Shaping an antibody Fv against subunit D of a V-type ATP synthase

An arginine stands in the middle of a highly charged helical face, with a phenylalanine and a tyrosine close by. The face belongs to our target, V-type ATP synthase subunit D (atpD) from Coprothermobacter proteolyticus, and the binder is an antibody Fv. Every structure and every effect on binding here is a computed estimate, presumably reasonable but never measured.

Target sequence: MASTVSPNRMTLLALKRRYTISKRGLKLLKDKLEAMVKAFRDLYTEFDRERRYIEELMEAFVELLNQYESETSPAVRDRIRSMQLFQVEYELSTRMVFNIKVPFLDVSLKRMDIPDLYLQTGPAFYKALSVYEELLPHLLKLASLRNALHMMSVEIEKTRRRSNALEYNVVPELERTIKWVQQYLDEMERSQTVRIMKVKSMLEKERGNA

Starting design: VH: QVELVQSGAEVKKPGESLKISCKGSGYRFTSYWIGWVRQAPGKGLEWMGFIYPGDSNTRYSPSFQGQVTISADKSISTAYLQWSSLKASDTAMYYCARETYTIYKDASATWYFDLWGQGTLVTVSS VL: DIALTQPASVSGSPGQSITISCTGTSRDVGGYNYVNWYQQHPGKAPKLMIYEVSNRPSGVSNRFSGSKSGNTASLTISGLQAEDEADYYCQSYDSSLNAYVFGGGTKLTVL

Here is the predicted structure of the unmutated complex.
């Protein structure tokens, strides 16, 4: 920056204008970063809460599947494996998370009518169906939250890099360059003043000699 | 320099009110949560709650919910911890601490108290 | 109600390595990589030594290291020095309480 700058009044004014714009930009980037980080924390907390709940549901589901296998003959299990137990309904939507459009998949399950299947299975099967019915929508929500966090982390990184560049590189360089140009111009003004005073002193001597 | 400077030691009687302060300087005060941590004499650290001065969002530990009030005045970069009626059991050292963060590109993140005030000793005796 | 369990005291001779444990549950230490360690000298404010299980902030000696296995986190101090004599606290987050939790503290004595 300083090595390409001509020290004159027009350059000084341009540098001061650029400094003002850069300082305003830095404030706006810090405001944006602050809001994004807060939103990220809120979303991160939601993600962790969902993950923990899903872990609890998965533990319950696995235990119920083990009970189902012990209660149900291999032939009945094979028959169930070929059945459609649920109708899956879904809708793709978007949420705005700090000006970022994040896709979300909203899913619901409807249990199909199953004739007399309970006569061939034990209670663990139906409990497992109930847990699965809750589990799948939460898993898809977790995937959506994870994607949102990733998209936000990328944008936070970009904003942080721009903020750091202004704060620790661009603004200090402008300050240094402005100071250098100002000192140069101040020295030129002092030299001009000395020349004017010398000419004035010479003119006063001529008048006194006259 | 980045620092948190707390108000001075207090000696109070049970039933009196008290408001202690924590002033942040050298950084953007509104961008970080400020937490309050209690340490009873000879005992360990207890998290009381924290506040985000940028929007005054406040969260309390279940152990301290309703026992204290946490507030902030962002115009003077100051957080507060306040009791409406002190008890002898409130005798302790109280610290404020700034919570900062690291957020990684892979969306993992962590939060930790990187800057602590010097502490405010509150003594409540009958 | 849920506190992280630390030994009350640990001692070592200069130059030795010592380890301080911090045991929680799957709801805090076991469930998250949110384990921080703080050092507190008598009459002084705590100082962050380790964050996110094993990361050292700037200005903290590489003699301090952290790790986690299951529900137990560990702080290890190698090359023990007299100035390491202090109280050490672990900290985690308990998702069921939606709250930060500290360990009870460990007094390190340098013999």
């Amino acid at each position: 920056m300083a090595s390409t700058v001509s020290p004159n009044r027009m350059t000084l004014l341009a540098l001061k204008r650029r400094y003002t714009i850069s300082k305003r930009g830095l404030k706006l980037l810090k405001d944006k970063l602050e809001a994004m980080v807060k939103a990220f924390r809120d979303l991160y907390t939601e993600f962790d809460r969902e993950r923990r709940y899903i872990e609890e549901l998965m533990e319950a589901f696995v235990e119920l599947l083990n009970q189902y296998e012990s209660e149900t003959s291999p032939a009945v299990r094979d028959r169930i494996r070929s059945m459609q137990l649920f109708q899956v309904e879904y809708e793709l939507s978007t949420r705005m998370v700090f000006n970022i459009k994040v896709p979300f998949l909203d899913v619901s399950l409807k249990r199909m009518d199953i004739p007399d299947l309970y006569l061939q299975t034990g209670p663990a099967f139906y409990k497992a169906l109930s847990v699965y019915e809750e589990l799948l929508p939460h898993l898809l929500k977790l995937a959506s939250l994870r994607n949102a966090l990733h998209m936000m982390s990328v944008e936070i990184e970009k904003t942080r890099r721009r903020s750091n560049a202004l704060e620790y590189n661009v603004v200090p360089e402008l300050e240094r360059t402005i100071k250098w140009v100002q000192q140069y111009l101040d020295e030129m003004e002092r030299s001009q003043t000395v020349r004017i005073m010398k000419v004035k002193s010479m003119l006063e001597k001529e008048r006194g000699n006259a | 320099q980045v620092e948190l400077v707390q108000s001075g030691a207090e000696v109070k009687k049970p039933g009196e009110s008290l408001k202690i302060s924590c002033k942040g300087s050298g950084y953007r005060f509104t961008s970080y949560w400020i937490g309050w941590v209690r340490q009873a004499p000879g005992k360990g650290l207890e998290w009381m709650g924290f506040i985000y001065p940028g929007d005054s969002n406040t969260r309390y530990s279940p152990s301290f919910q309703g026992q204290v009030t946490i507030s902030a005045d962002k115009s003077i970069s100051t957080a507060y911890l306040q009791w409406s009626s002190l008890k002898a059991s409130d005798t302790a050292m109280y610290y404020c601490a700034r919570e900062t963060y690291t957020i990684y590109k892979d969306a993992s993140a962590t939060w930790y108290f990187d800057l602590w005030g010097q502490g405010t000793l509150v003594t409540v005796s009958s | 109600d849920i506190a992280l369990t630390q030994p009350a005291s640990v001692s070592g001779s200069p130059g030795q390595s010592i380890t301080i444990s911090c045991t929680g549950t799957s709801r805090d230490v076991g469930g998250y990589n949110y384990v921080n360690w703080y050092q507190q000298h008598p009459g002084k404010a705590p100082k962050l030594m380790i964050y996110e299980v094993s990361n050292r902030p700037s200005g903290v000696s590489n003699r301090f290291s952290g790790s986690k296995s299951g529900n137990t986190a560990s702080l290890t101090i190698s090359g023990l020095q007299a100035e390491d004599e202090a109280d050490y606290y672990c900290q985690s987050y308990d998702s069921s309480l939606n709250a930060y939790v500290f360990g009870g503290g460990t007094k390190l004595t340098v013999l």

Numbering is sequential along each chain, with no antibody scheme. Binder residues are marked heavy or light, and unmarked residues are the target's.

At the start, that arginine, Arg41, forms a salt bridge with heavy Glu99, hydrogen bonds to light Tyr100, and lies against heavy Phe50 and heavy Trp111. To one side, heavy Asp55 pairs with Lys38, and heavy Arg28 with Asp31 and Glu34. The long CDR-H3 loop crosses Val37, Phe40 and Tyr44 to reach His150 and Ser153, while the light chain meets Asp48, Arg51 and Arg52. Each mutant is made from the best design so far and compared with it.

The first mutant combines heavy Asp55Ala, Glu99Gln, Ser108Tyr and Trp111Asp. Predicted binding deteriorates sharply, and the edits are dropped. They remove the carboxylates that pair with Lys38 and Arg41, enlarge a serine at the edge of Tyr44, and replace the indole covering Arg41 and Tyr44 with a small acid. No reliable pose emerges. Lost charge pairing and packing are plausible causes, but we cannot divide the blame.

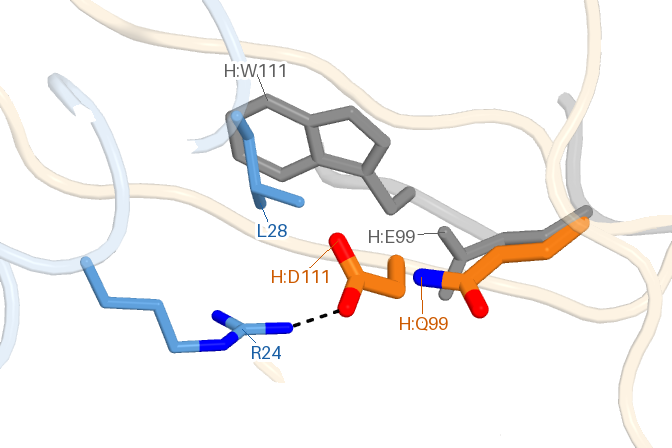
Heavy Trp111Asp and Glu99Gln, with the old binder laid onto the new pose, old side chains in gray, new ones in orange, and target Arg24 and Leu28 in blue. Only one of the repeated predictions is pictured each time, with dashes for its possible hydrogen bonds; the text follows the consensus of the predictions, so the two can differ.

Next come heavy Ser108Met, heavy Trp111Tyr and light Gly31Tyr. Computed affinity decreases greatly, so the starting design stays. Tyrosine offers Arg41 and Tyr44 a smaller ring than tryptophan does. Light Gly31 bonds to Arg51 through its backbone, and a bulky side chain there may distort the loop. Both explanations are conjecture, since the mutant cannot be placed with confidence.

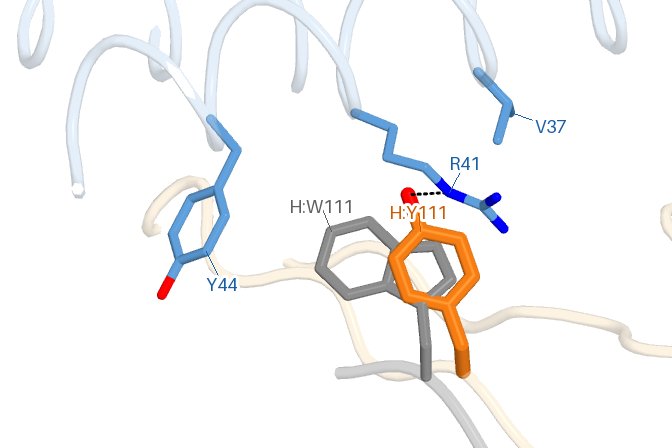
Heavy Trp111Tyr with target Val37, Arg41 and Tyr44.

Swapping in heavy Phe50Tyr and Leu115Tyr with light Gln91Ser and Tyr100Val is expected to leave the Fv a stronger binder. Heavy Tyr50 only grazes Arg41, where phenylalanine packed, and light Val100 gives up the hydrogen bond to it. The other two positions have no steady hold on the target before or after. These contacts do not explain the gain, which may be indirect: heavy Ser31 now bonds to Glu34, and heavy Trp33 rests on Val37. All four edits are carried forward.

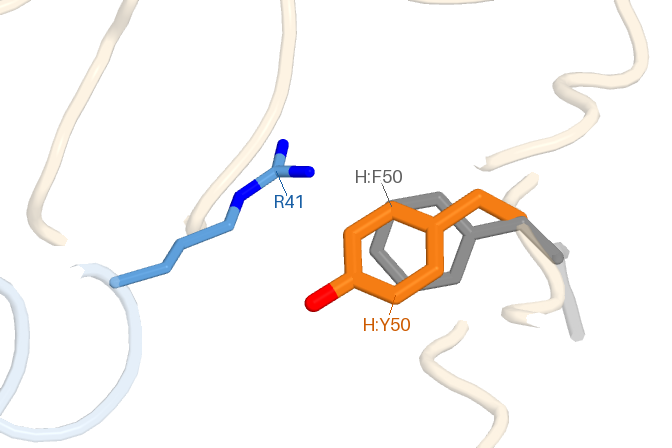
Heavy Phe50Tyr with target Arg41.

For heavy Lys105His, modelled affinity is on par with the best design so far. The lysine, in CDR-H3, packs against Glu157 and forms a salt bridge with it. Histidine loses this but keeps the backbone hydrogen bonds to His150 and Ser153, suggesting that the charge matters little here. The lysine stays.

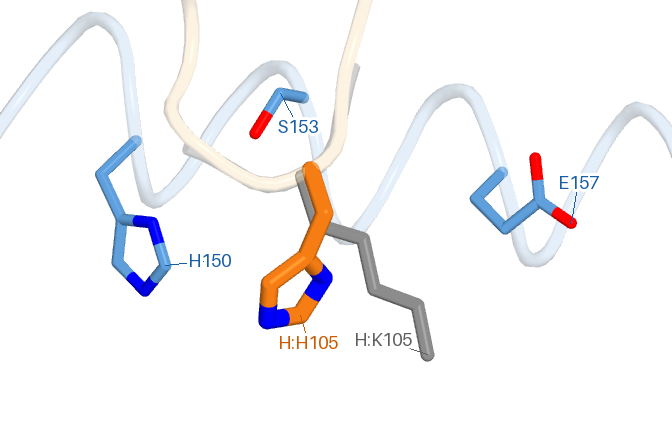
Heavy Lys105His with target His150, Ser153 and Glu157.

Swap in heavy Tyr50Phe and Lys105Pro, and the Fv ends up a weaker predicted binder. Phenylalanine restores packing on Arg41, while proline keeps the backbone bonds to His150 and Ser153 and lets go of Glu157. Histidine loses Glu157 at no evident cost, so proline's rigidity or the missing hydroxyl at heavy position 50 is a likelier cause. Neither edit is kept.

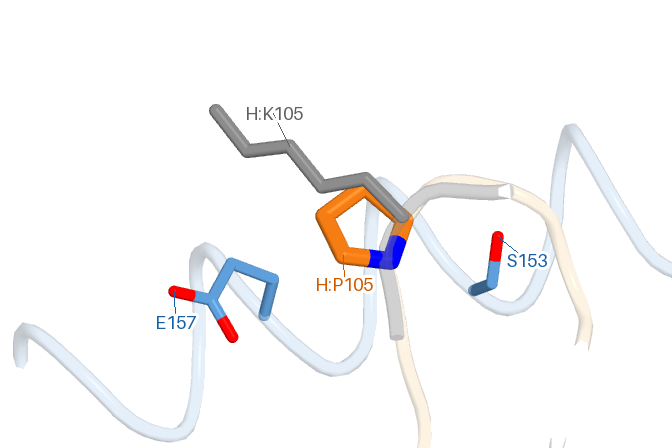
Heavy Lys105Pro with target Ser153 and Glu157.

Against the best design so far, the mutant with heavy Ser108Glu and light Asn33Lys wins on predicted affinity. Where serine only brushes Tyr44, the longer glutamate hydrogen bonds to it and forms a salt bridge with Arg51. An acid plausibly suits this spot among the target's arginines. Light position 33, previously out of steady contact, now pairs with Asp48, although its positive charge also sits near Arg51. Both edits go forward, and this comparison cannot separate their shares.

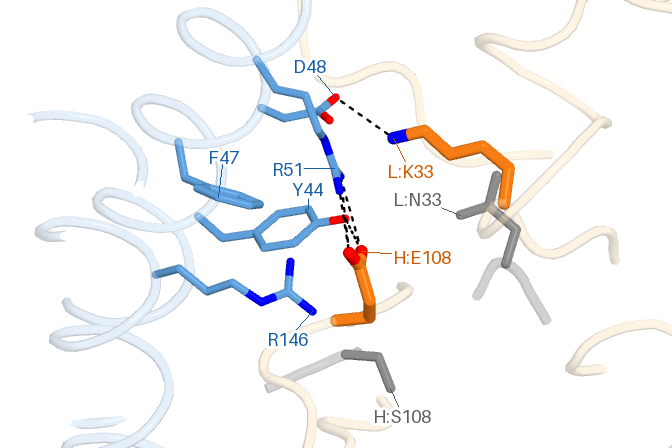
Heavy Ser108Glu and light Asn33Lys with target Tyr44, Phe47, Asp48, Arg51 and Arg146.

After heavy Tyr101Ile, modelled binding deteriorates. Either side chain packs against Val37, but only tyrosine has the reach and the hydroxyl to bond to Arg160. The pose also shifts, and heavy Thr30 and heavy Tyr52 lose their hydrogen bonds to Glu34. Hydrophobic contact alone seems insufficient at this CDR-H3 position, and the tyrosine stays.

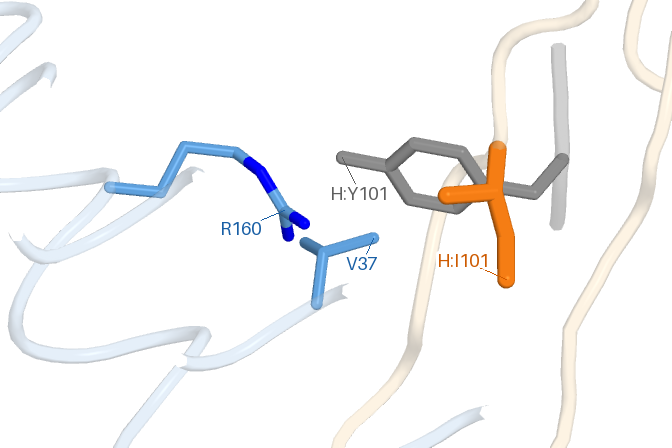
Heavy Tyr101Ile with target Val37 and Arg160.

Following light Tyr32Asn and Ser95His, computed affinity is roughly maintained. In CDR-L1, asparagine loses the tyrosine's packing and hydrogen bond with Arg51. In CDR-L3, histidine keeps the serine's contacts with Asp48, adds packing on Tyr44, and moves a backbone bond from Arg49 to Arg52. A loss and a gain may cancel, or both may be small. The edits are set aside.

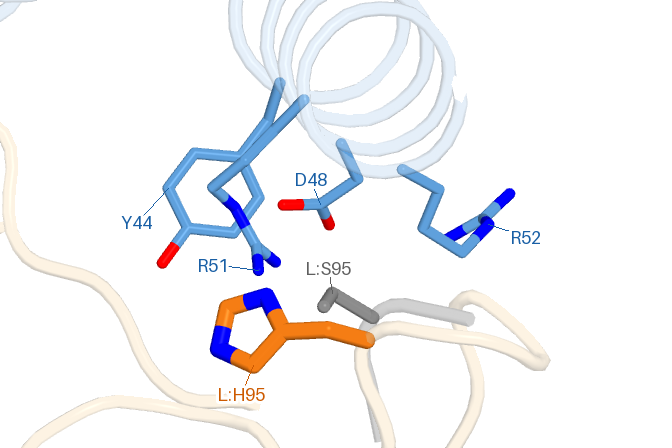
Light Ser95His with target Tyr44, Asp48, Arg51 and Arg52, the old binder laid onto the new pose.

Swapping in light Lys33Asn and Val100Tyr, both returns to starting residues, is predicted to leave a slightly stronger binder. Asparagine trades the salt bridge with Asp48 for a hydrogen bond to Arg52 and removes the positive charge beside Arg51, which may suit this patch of mixed charge. Nearby, light Tyr32 gains packing on Arg52 and Glu55. Light position 100 makes no steady contact with either side chain, though an indirect effect is possible. Both edits are kept.

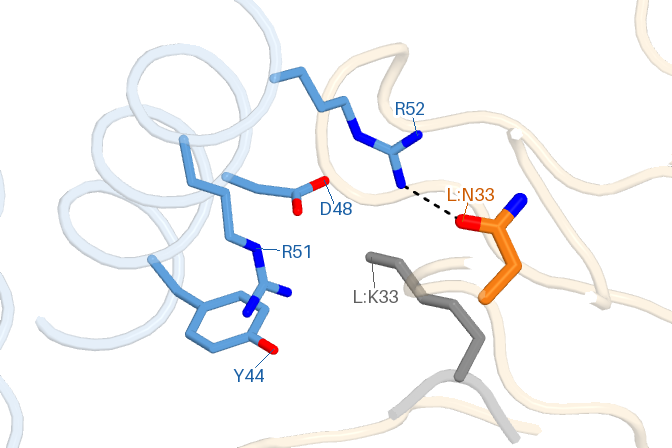
Light Lys33Asn with target Tyr44, Asp48, Arg51 and Arg52.

The light Asn98Tyr mutant's computed affinity is level with the best design so far. Asparagine hydrogen bonds to Thr45, whereas tyrosine lies against Arg41 and Thr45 and bonds to Asp42. Meanwhile heavy Trp33 loses its packing on Lys38 and Arg41, so the larger ring may simply redistribute contact. The asparagine stays.

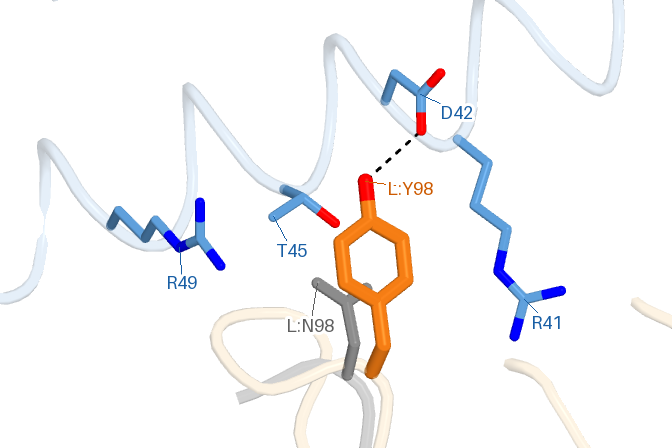
Light Asn98Tyr with target Arg41, Asp42, Thr45 and Arg49.

Swap in heavy Glu99Ser, heavy Trp111Met and light Tyr32Glu, and the Fv ends up a far weaker predicted binder. The edits take away the acid paired with Arg41, the indole over Arg41 and Tyr44, and the ring lying along Arg51, Arg52 and Glu55. No trustworthy pose remains, and the mutant is discarded. Every mutant that replaces heavy Trp111 fares this way, which points to that residue, although it is never edited alone.

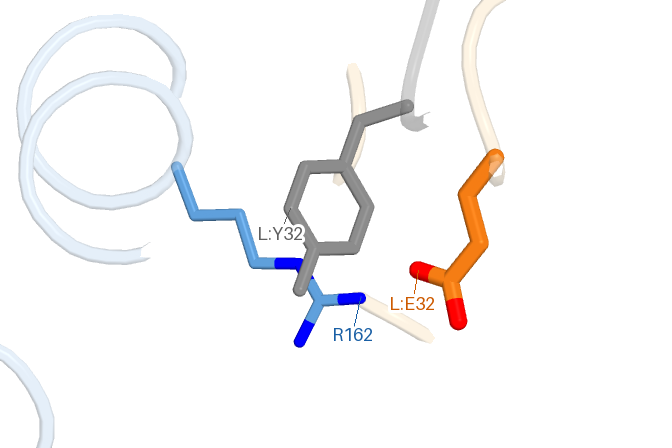
Light Tyr32Glu with target Arg162, the old binder laid onto the new pose.

Against the best design so far, the mutant with heavy Tyr50Ile, Lys105Pro and Thr110Tyr ties on predicted affinity. By now heavy Lys105 only skims His150, and proline in its place makes backbone bonds to His150 and Ser153 and rests against Glu157. Isoleucine loses a faint contact with Arg41, and heavy position 110 has no steady contact either way. The added contacts bring no clear benefit, and the edits are not adopted.

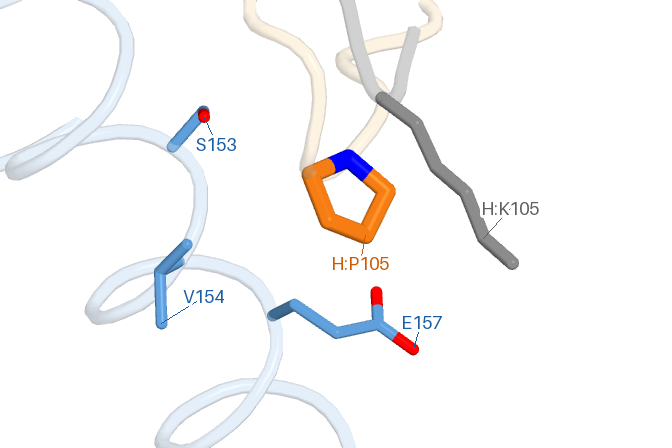
Heavy Lys105Pro with target Ser153, Val154 and Glu157.

After heavy Lys105Pro alone, predicted binding deteriorates severely. No dependable pose is found. The lysine has little contact to lose, so we infer a problem of loop shape, since proline restricts the backbone and removes its amide hydrogen. The previous mutant's other edits apparently compensate, in a way the contacts do not reveal. The lysine stays.

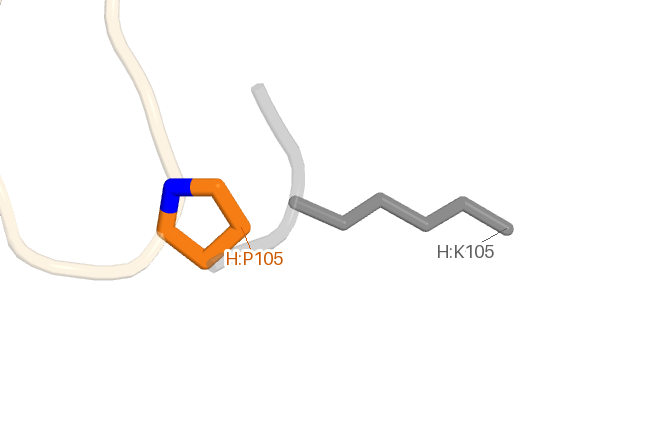
Heavy Lys105Pro, the old binder laid onto the new pose, with no target residue close enough to draw.

Following heavy Lys105Pro with light Asp94Ala and Ser95Gly, modelled affinity decreases greatly. Proline makes a backbone bond to His150. Alanine ends the aspartate's unfavorable closeness to Asp48, but also its salt bridge with Arg52. Glycine loses the serine's packing on Tyr44 and backbone bond to Thr45, and scarcely reaches Asp48. Because proline alone is so costly, we cannot tell what the light edits add. None is kept.

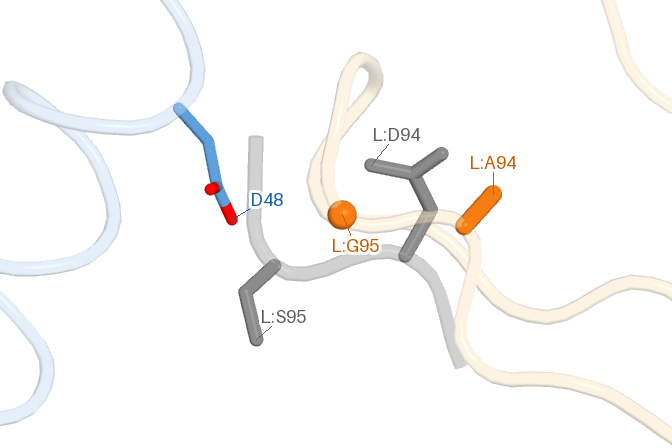
Light Ser95Gly and Asp94Ala with target Asp48, the old binder laid onto the new pose.

The best design overall is the one reached with light Lys33Asn and Val100Tyr. It differs from the start by heavy Phe50Tyr, Ser108Glu and Leu115Tyr and by light Gln91Ser. Its interface is modelled with confidence, and it is predicted to bind far better than the starting design.

Final design: VH: QVELVQSGAEVKKPGESLKISCKGSGYRFTSYWIGWVRQAPGKGLEWMGYIYPGDSNTRYSPSFQGQVTISADKSISTAYLQWSSLKASDTAMYYCARETYTIYKDAEATWYFDYWGQGTLVTVSS VL: DIALTQPASVSGSPGQSITISCTGTSRDVGGYNYVNWYQQHPGKAPKLMIYEVSNRPSGVSNRFSGSKSGNTASLTISGLQAEDEADYYCSSYDSSLNAYVFGGGTKLTVL

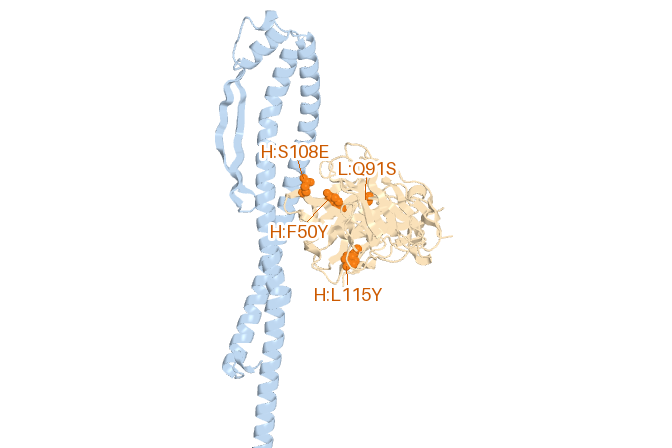
The whole final complex, with the target in pale blue, the binder in pale orange, and side chains that differ from the start as orange spheres.

What does this target want from a binder? At the center, the predictions favor a broad aromatic, heavy Trp111, over Arg41 and Tyr44, and a ring with a hydroxyl, heavy Tyr101, spanning Val37 and Arg160. They favor acids facing the target's bases: heavy Asp55 at Lys38, heavy Glu99 at Arg41, and heavy Glu108 between Arg51 and Arg146. Of these, only heavy Tyr101 is tested alone. Heavy Tyr50, heavy Tyr115 and light Ser91 arrive as a group and may help indirectly. Around Asp48 and Arg52, the predictions lean slightly toward a neutral polar residue at light position 33, though it is never changed alone, and larger rings at light positions 95 and 98 bring no net gain in the mutants tried.

Heavy position 105 accepts lysine or histidine, but proline is tolerated there in only one combination and is best avoided. The predictions also disfavor isoleucine at heavy position 101, and sets of edits that strip the tryptophan or the glutamate from around Arg41.